A binder for this site on GABA(A) receptor associated protein faces a mixed chemical problem: leucines, prolines and aromatic rings lie right beside lysines, arginines and aspartates. Covering the greasy surface means also accommodating the charges around it.

The target sequence is: MKFMYKEEHPFEKRRSEGEKIRKKYPDRVPVIVEKAPKARIGDLDKKKYLVPSDLTVGQFYFLIRKRIHLRAEDALFFFVNNVIPPTSATMGLLYQEHHEEDFFLYIAYSDESVYGDVLKDV

The starting binder, a nanobody, is: QLQLVESGGGLVQAGGSLRLSCTASGSIYNAGWFRQGPGKEREFVAYIFIEGGRTYYADSVKGRFTISRDNAKNTLYLQMNSLKSEDTAVYYCAAYPYPNPLEDVWGKGTRVTVSS

Predicted structure:
Amino acid sequence: MKFMYKEEHPFEKRRSEGEKIRKKYPDRVPVIVEKAPKARIGDLDKKKYLVPSDLTVGQFYFLIRKRIHLRAEDALFFFVNNVIPPTSATMGLLYQEHHEEDFFLYIAYSDESVYGDVLKDV
Amino acid sequence: QLQLVESGGGLVQAGGSLRLSCTASGSIYNAGWFRQGPGKEREFVAYIFIEGGRTYYADSVKGRFTISRDNAKNTLYLQMNSLKSEDTAVYYCAAYPYPNPLEDVWGKGTRVTVSS
């Protein structure tokens, strides 16, 4: 999955920051949230969140919907490592299973149930 | 927006006790205490989750400090016992607002000085 945060921040800087966050704030997990490529959905004003570890994926989903001003009928899907995470999992468990080597969890969001463009450039 | 005000800081002799309070302008989700000593980075002290009242403590304060909350008063407490000179710091309250705990809020801090 492609994240602008990784292009904007060198790996060693991300790793240093992520490691410091985890040491300083054991109650929360650092998450990068970005719009999937070509998704037709509102932007977030901010990419990096320190979220309570006991917050469920479903609760986080609801908060992101509100932040991008989605209506109840608008579709929203989360992707972690190209899969939709279960809504009953906590953000702490999702982080434990899927954080990257820079100590961040990366979540993409889209209005479609498939991440990005399913057709390759020819 | 949620506002937090710490109180209860002051000068205390080593081995003494002090109780800090943090009063919120509204309902709080998870909350905790952090501190920054002279010339040091801010560090975690104690945290209390809204669900089940679960608590976590930094190793340096376990057995000496107790975090608690009174949700009816929107107030968080830190009972500090057996104080040491290394507990000298500005103590900050931080909390996630209820019901939308996306971003935390911080107080301005209260100073604690432990003299030998």
């Amino acid at each position: 999955m492609k994240f602008m945060y990784k292009e904007e921040h060198p790996f060693e800087k991300r790793r240093s920051e992520g490691e410091k966050i985890r040491k300083k704030y054991p109650d929360r997990v650092p998450v990068i949230v970005e719009k999937a490529p070509k998704a037709r959905i509102g932007d977030l004003d901010k990419k990096k969140y320190l979220v309570p570890s006991d917050l469920t994926v479903g609760q986080f989903y609801f908060l992101i919907r509100k932040r991008i001003h989605l209506r109840a009928e608008d579709a929203l899907f989360f992707f972690v490592n190209n899969v939709i995470p279960p809504t009953s999992a906590t953000m702490g468990l999702l982080y434990q299973e899927h954080h990257e080597e820079d100590f961040f969890l990366y979540i993409a969001y889209s209005d479609e149930s498939v991440y990005g463009d399913v057709l390759k450039d020819v | 927006q949620l506002q937090l005000v710490e109180s209860g800081g002051g000068l205390v002799q080593a081995g003494g006790s002090l109780r800090l309070s943090c009063t919120a302008s509204g309902s709080i989700y998870n909350a905790g205490w952090f501190r920054q000593g002279p010339g040091k980075e801010r560090e975690f002290v104690a945290y209390i989750f809204i669900e089940g009242g679960r608590t976590y403590y930094a190793d340096s304060v376990k057995g000496r400090f107790t975090i608690s909350r009174d949700n009816a008063k929107n107030t968080l407490y830190l009972q500090m016992n057996s104080l040491k000179s290394e507990d000298t710091a500005v103590y900050y309250c931080a909390a996630y607002p209820y019901p939308n705990p996306l971003e935390d809020v911080w107080g301005k801090g209260t100073r604690v000085t432990v003299s030998s």

The structures and binding effects described here come from prediction, so they are plausible estimates and not measurements. Residues are numbered sequentially along each chain, not by an antibody scheme. Each round mutates the binder and compares the variant with the parent sequence, the best design up to that point.

What does p.Tyr47Arg + p.Glu103Trp do?

The modelled interaction gets much weaker. In the parent sequence, Tyr47 at the edge of CDR2 hydrogen-bonds to target Asp27, and Glu103 in CDR3 forms salt bridges with target Lys46 and Arg67. The variant cannot be placed reliably. Losing these polar pairings is a plausible cause, but the two mutations cannot be judged separately.

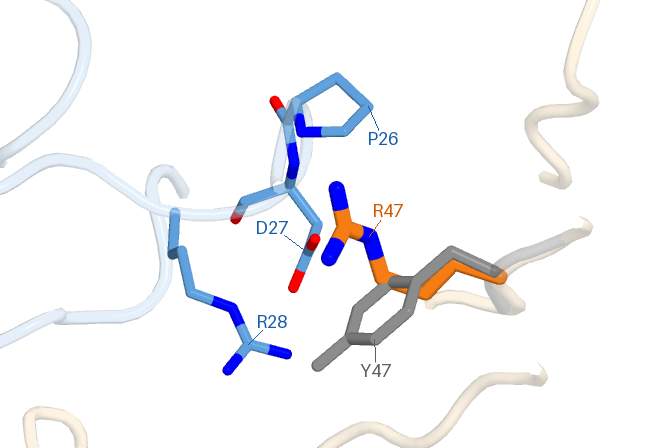
The p.Tyr47Arg variant is laid onto the earlier pose, with the old side chain gray, the new one orange and target Pro26, Asp27 and Arg28 blue. The close-ups each come from a single predicted structure, whose polar contacts are dashed; some don't hold up in repeat predictions, and the text doesn't count them.

How does p.Arg54Tyr + p.Pro101Ala fare?

It underperforms badly in silico, with no dependable binding geometry. Binder Arg54 only grazes target Asp54, whereas binder Pro101 rests against target Leu63. Alanine offers less surface than proline and may loosen CDR3, though the new tyrosine could also contribute.

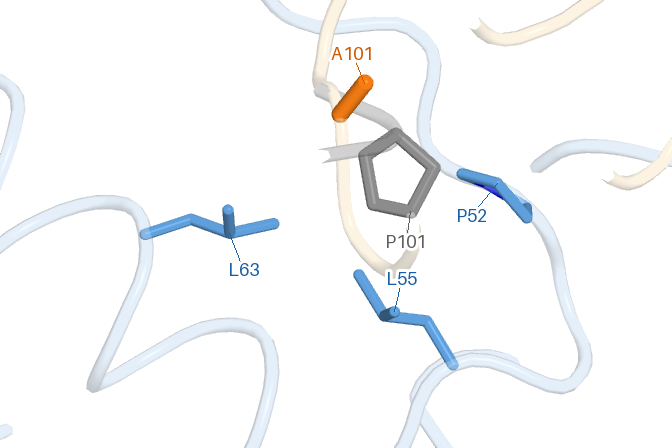
The p.Pro101Ala mutation is overlaid on the earlier pose near target Pro52, Leu55 and Leu63.

What follows from p.Tyr29Lys + p.Asn100Tyr?

Predicted affinity decreases sharply. Binder Tyr29, in CDR1, lies against target Pro52 and Asp54, while binder Asn100 touches target Leu63 and hydrogen-bonds to target Lys66. Lysine lacks a flat ring, and tyrosine is much bulkier than asparagine. Either mismatch could matter, but the variant's position is too uncertain to tell.

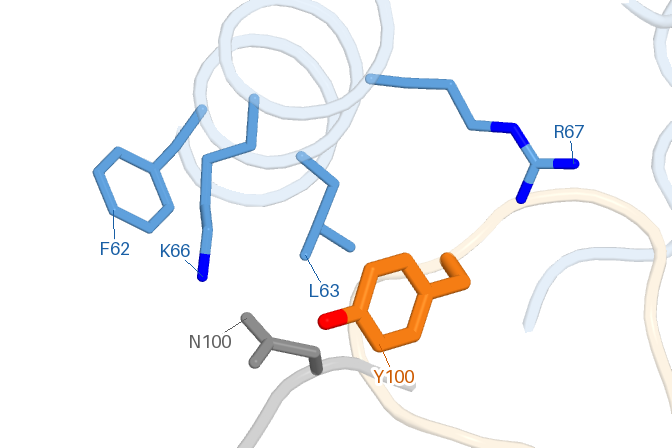
The p.Asn100Tyr mutation is superimposed on the earlier pose beside target Leu63, Lys66 and Arg67.

And p.Tyr29His on its own?

The predicted effect is negative, and the complex is not modelled with confidence. Histidine keeps an aromatic ring, but a smaller, more polar one, which probably covers target Pro52 and Asp54 less well than tyrosine does.

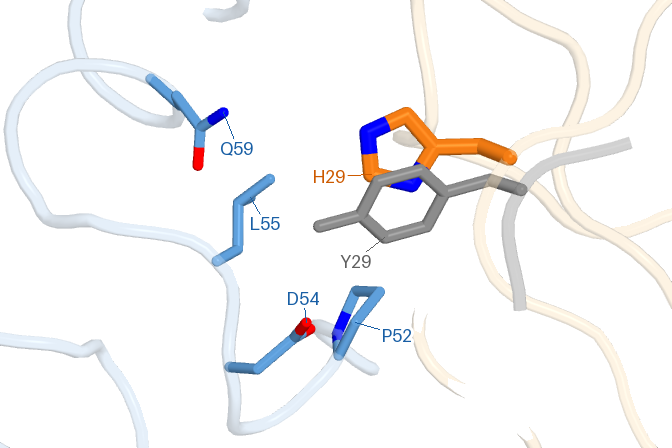
The p.Tyr29His mutation is shown with target Pro52, Asp54, Leu55 and Gln59.

What happens with p.Asn30Ser?

The modelled interaction gets stronger, and this variant becomes the parent sequence. Binder Asn30 hydrogen-bonds to target Asp54; the smaller serine gives up that bond and merely brushes target Pro52. Next door, binder Tyr29 gains packing against target Leu55. The benefit may therefore be indirect, with a shorter side chain letting its neighbour settle better.

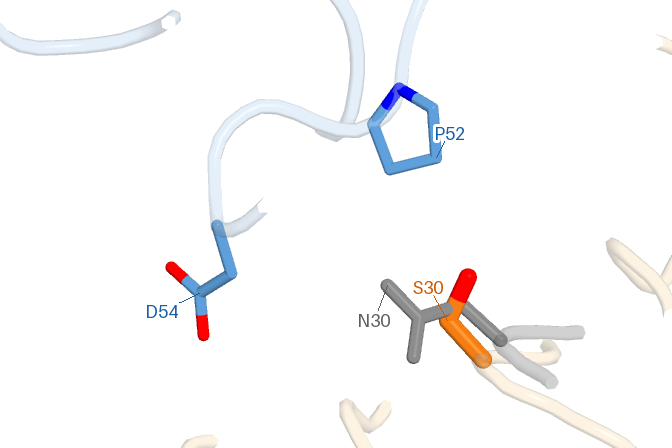
The p.Asn30Ser mutation appears beside target Pro52 and Asp54.

How does p.Leu102Val + p.Glu103Trp compare?

It is computed to be strongly unfavorable, and no trustworthy pose emerges. Binder Leu102 sits in a hydrophobic pocket formed by target Tyr49, Phe60 and Leu63, while binder Glu103 pairs with target Lys46 and Arg67. Valine has less reach and tryptophan has no charge, so two adjacent CDR3 anchors are probably compromised together.

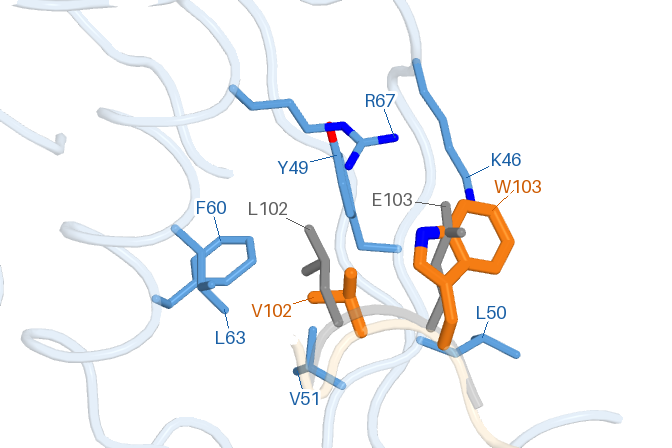
The p.Leu102Val + p.Glu103Trp pair is shown with target Lys46, Tyr49, Phe60, Leu63 and Arg67.

What is the effect of p.Tyr47Glu + p.Tyr96Ile?

Predicted affinity falls steeply, leaving the binder's placement uncertain. Binder Tyr96, in CDR3, packs against target Arg28 and Pro52 and hydrogen-bonds to both that arginine and the backbone of target Leu50. An isoleucine side chain can make neither bond. Glutamate at binder position 47 would also face target Asp27, where like charges may repel.

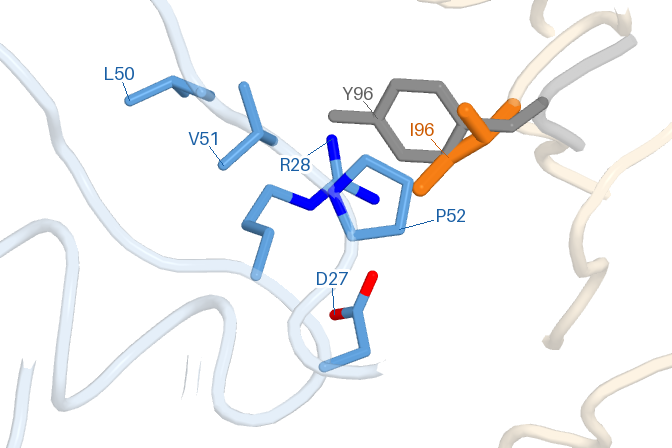
The p.Tyr96Ile mutation is laid onto the earlier pose near target Arg28, Leu50 and Pro52.

What about p.Tyr29Val + p.Tyr96Glu?

This pair greatly underperforms in silico and yields no reliable complex. Both binder tyrosines touch target Pro52, and binder Tyr29 also packs against target Leu55 and bonds to its backbone. Glutamate could in principle pair with target Arg28, but charge seems a poor substitute when both rings are gone.

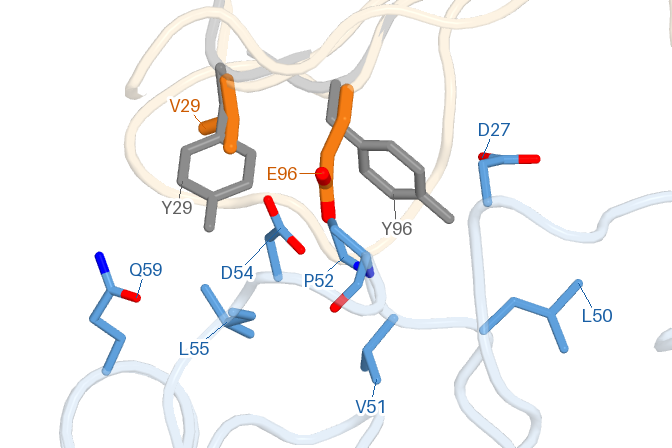
The p.Tyr29Val + p.Tyr96Glu pair is overlaid on the earlier pose with target Leu50, Pro52, Asp54 and Leu55.

Where does p.Tyr29His + p.Glu103Asp lead?

The predicted effect is strongly negative. Binder His29 still touches target Pro52 but loses the packing and backbone hydrogen bond at target Leu55. Binder Asp103 keeps the salt bridges to target Lys46 and Arg67. These contacts and the earlier histidine round point toward position 29, although they do not clear the shorter acid.

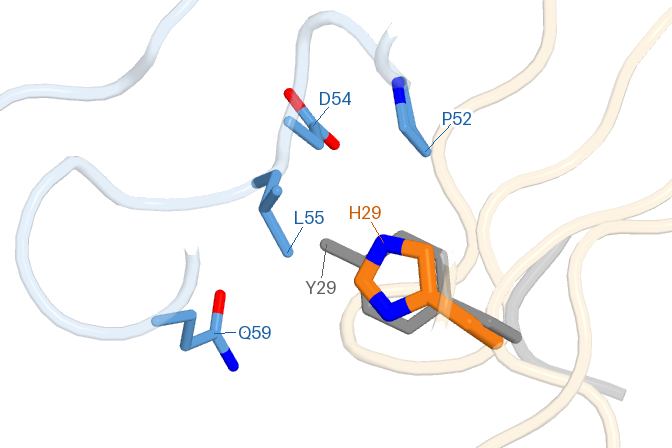
The p.Tyr29His mutation is drawn against target Pro52, Asp54, Leu55 and Gln59.

What does p.Glu51Arg + p.Tyr56Val change?

Predicted affinity increases, and both mutations are carried forward. In CDR2, Glu51 has no steady target contact, whereas Arg51 lightly touches target Asp54 and Gln59. Binder Val56 gives up the tyrosine's faint contact with target Ser53 and Asp54, and binder Phe49 stops packing against target Pro52. These contacts do not readily explain the gain. A positive charge near target Asp54 may help, but neither mutation is tested alone.

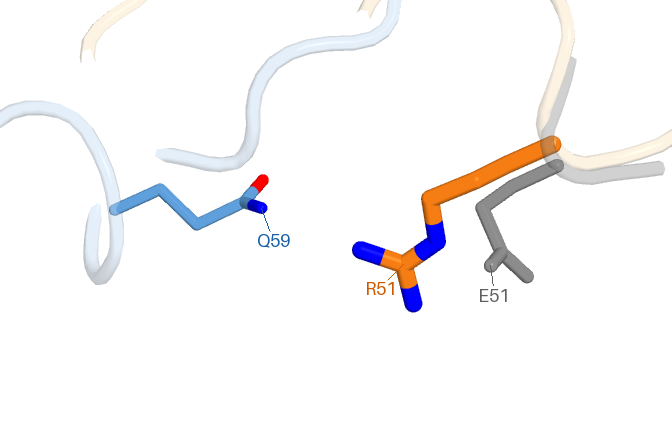
The p.Glu51Arg mutation is shown near target Gln59.

How does p.Ser30Asn + p.Leu102Tyr turn out?

The modelled interaction gets far weaker, with no credible pose. The first mutation undoes an earlier gain. The second puts a larger, hydroxyl-bearing ring where leucine fits among target Tyr49, Phe60 and Leu63, and may overfill that pocket.

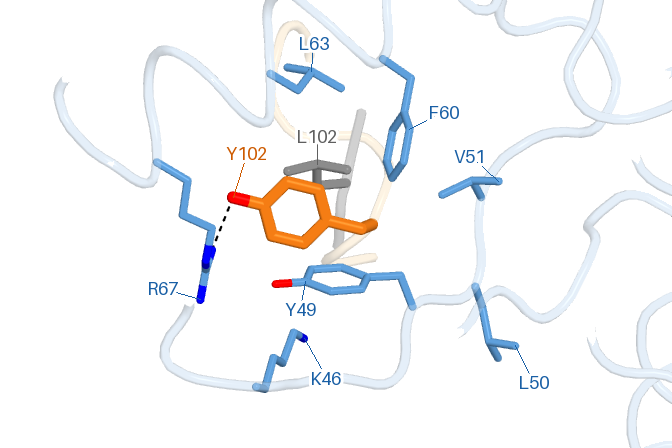
The p.Leu102Tyr mutation appears among target Tyr49, Val51, Phe60 and Leu63.

What comes of p.Tyr29Phe + p.Leu102Val?

The pair is computed to be highly unfavorable. Binder Phe29 keeps its packing against target Pro52 and Leu55 but, lacking a hydroxyl, loses the hydrogen bond to target Asp54, along with the packing there. Binder Val102 touches target Tyr49 and Leu63 but no longer reaches target Phe60. New contacts between binder Arg51 and target Asp54 evidently do not compensate for these two small deletions.

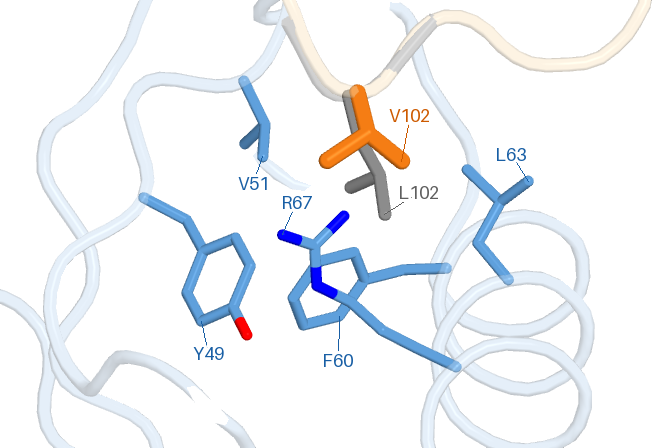
The p.Leu102Val mutation is shown with target Tyr49, Val51, Phe60 and Leu63.

And p.Pro101Leu + p.Leu102Ala?

Predicted affinity decreases greatly. Binder Leu101 only skims target Leu63, and Ala102 retains just target Tyr49, so the pocket is probably left underfilled. Elsewhere, binder Tyr96 loses its hold on target Arg28, and binder Tyr29 switches its hydrogen bond from target Asp54 to Gln59. Binder Phe44 and Tyr47 gain contacts with target Asp27 and Arg28 respectively, suggesting a shifted fit.

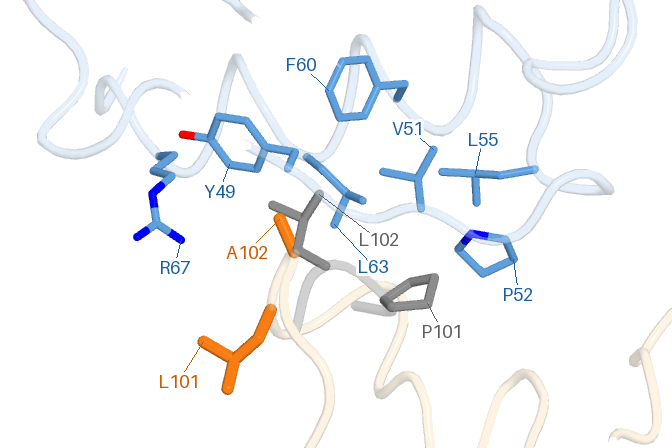
The p.Pro101Leu + p.Leu102Ala pair is drawn with target Tyr49, Leu55, Phe60 and Leu63.

What happens with p.Pro99Asp + p.Glu103Asp?

It outperforms the parent sequence in silico and takes its place. Binder Asp99 grazes target Leu63, as proline does, and now also target Lys66. Binder Asp103 keeps the salt bridge to target Arg67 but loses target Lys46. Between them, binder Asn100 stops packing against target Leu63 while Leu102 gains target Val51. Better seating of the leucine, or extra negative charge beside a basic helix, could explain the gain. Asp103 is tolerated here, which strengthens the suspicion that histidine hurt its earlier pairing.

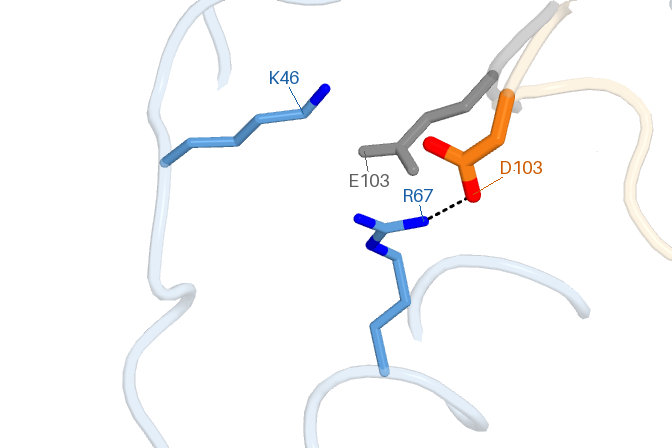
The p.Glu103Asp mutation is shown with target Lys46 and Arg67.

How does p.Leu102Pro fare?

The predicted effect is severely negative, and the binder cannot be positioned with confidence. Leu102 in the binder now contacts target Tyr49, Val51, Phe60 and Leu63. Proline cannot reach as far and constrains the backbone, so it may both vacate the pocket and distort CDR3.

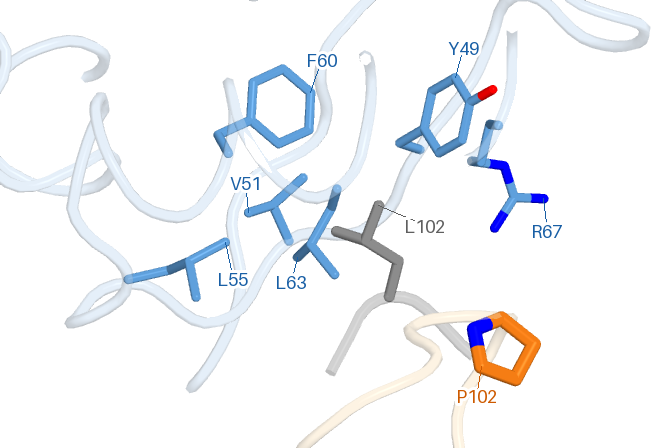
The p.Leu102Pro mutation is superimposed on the earlier pose among target Tyr49, Val51, Phe60 and Leu63.

What does p.Asp104Ser do?

The modelled interaction becomes much weaker. Binder Asp104 forms a salt bridge with target Arg28, which neutral serine hardly touches. Binder Tyr29 also loses its hydrogen bond and packing with target Asp54. This single mutation suggests that the charge pair helps align the wider interface.

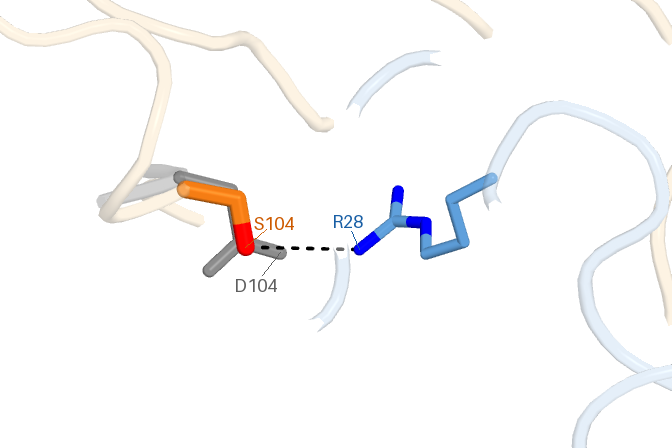
The p.Asp104Ser mutation appears beside target Arg28.

What about p.Arg51Gln?

Predicted affinity is essentially unchanged, and the parent sequence stays. Binder Arg51 has only glancing contact with target Asp54, Thr56 and Gln59, and glutamine keeps just the first. A positive charge thus seems unnecessary here. The earlier gain may instead reflect removing glutamate, or the accompanying valine.

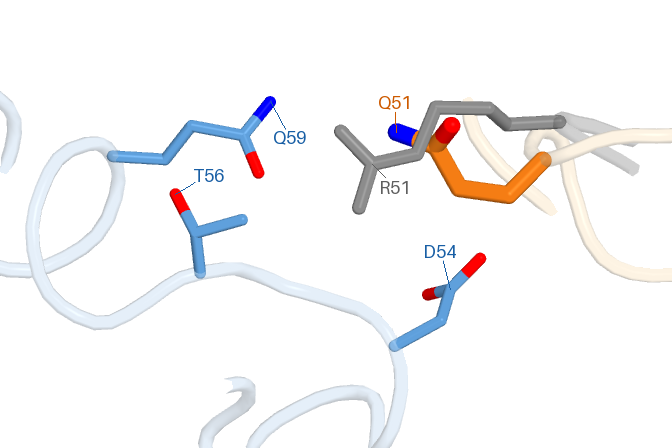
The p.Arg51Gln mutation is shown near target Asp54, Thr56 and Gln59.

How does p.Tyr96Gln + p.Leu102Ala compare?

It is computed to be very unfavorable, with no dependable pose. Glutamine can form hydrogen bonds but lacks the ring that lies against target Arg28 and Pro52. Alanine is probably too small to span target Tyr49, Val51, Phe60 and Leu63. Each mutation's share of the loss is unknown.

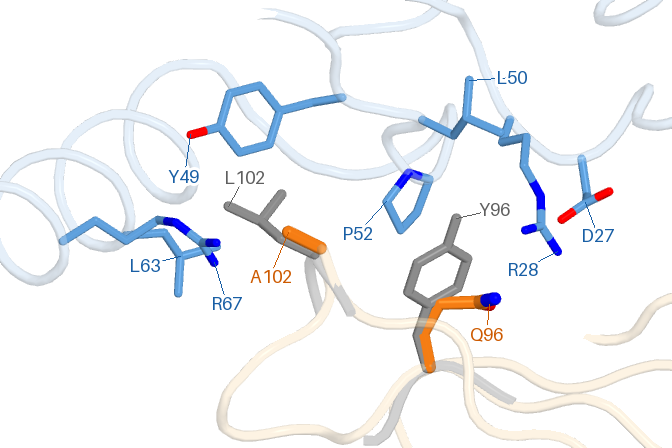
The p.Tyr96Gln + p.Leu102Ala pair is laid onto the earlier pose with target Arg28, Tyr49, Leu50, Pro52 and Leu63.

What follows from p.Arg51Phe?

The variant underperforms in silico. Binder Phe51 makes only marginal contact with target Asp54 and Gln59, while binder Tyr29 loses its hydrogen bond and packing with that aspartate. Since glutamine is tolerated, the likelier problem is a hydrophobic ring unsettling a polar edge, rather than the lost charge.

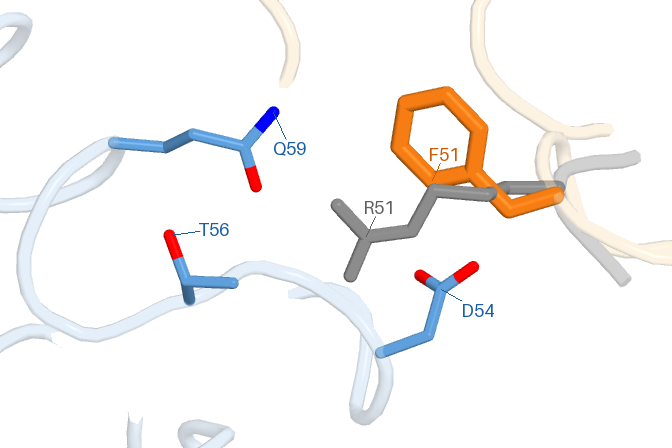
The p.Arg51Phe mutation is drawn near target Asp54, Thr56 and Gln59.

Which design ranks highest overall?

It carries p.Asn30Ser + p.Glu51Arg + p.Tyr56Val + p.Pro99Asp + p.Glu103Asp. It far outperforms the start in silico, and its interface is predicted with confidence.

Its sequence is: QLQLVESGGGLVQAGGSLRLSCTASGSIYSAGWFRQGPGKEREFVAYIFIRGGRTVYADSVKGRFTISRDNAKNTLYLQMNSLKSEDTAVYYCAAYPYDNPLDDVWGKGTRVTVSS

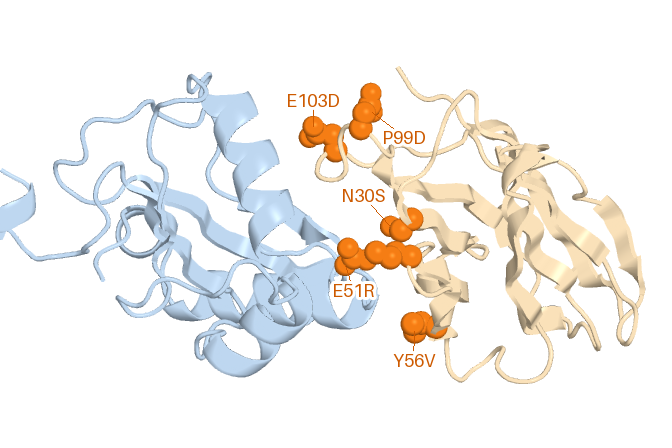
The whole final complex shows the target in pale blue, the binder in pale orange and side chains that differ from the start as orange spheres.

What does this target want from a binder?

The predictions favor leucine at binder position 102, filling the pocket of target Tyr49, Val51, Phe60 and Leu63, with binder Pro101 against target Leu55 and Leu63. They favor tyrosines at binder positions 29 and 96, which both pack against target Pro52 and add hydrogen bonds, the first to target Asp54 and the second to target Arg28 and the Leu50 backbone. Acids suit the nearby charges: aspartate at binder position 104 for target Arg28, and aspartate or glutamate at 103 for target Arg67.

At the margins, the predictions prefer serine to asparagine at binder position 30, and arginine or glutamine to phenylalanine at 51. Binder Tyr47 and Phe49 lie against target Asp27. The binder's framework residues Phe34, Glu41, Phe44 and Trp106 cover target Lys24 to Pro26, though no round tests them.

The predictions argue against proline at binder position 102, histidine at 29 and losing the charge at 104. With less certainty, because the mutations come in pairs, they also argue against shrinking or enlarging binder Leu102, replacing Tyr47, Tyr96 or Pro101, and putting tryptophan at 103.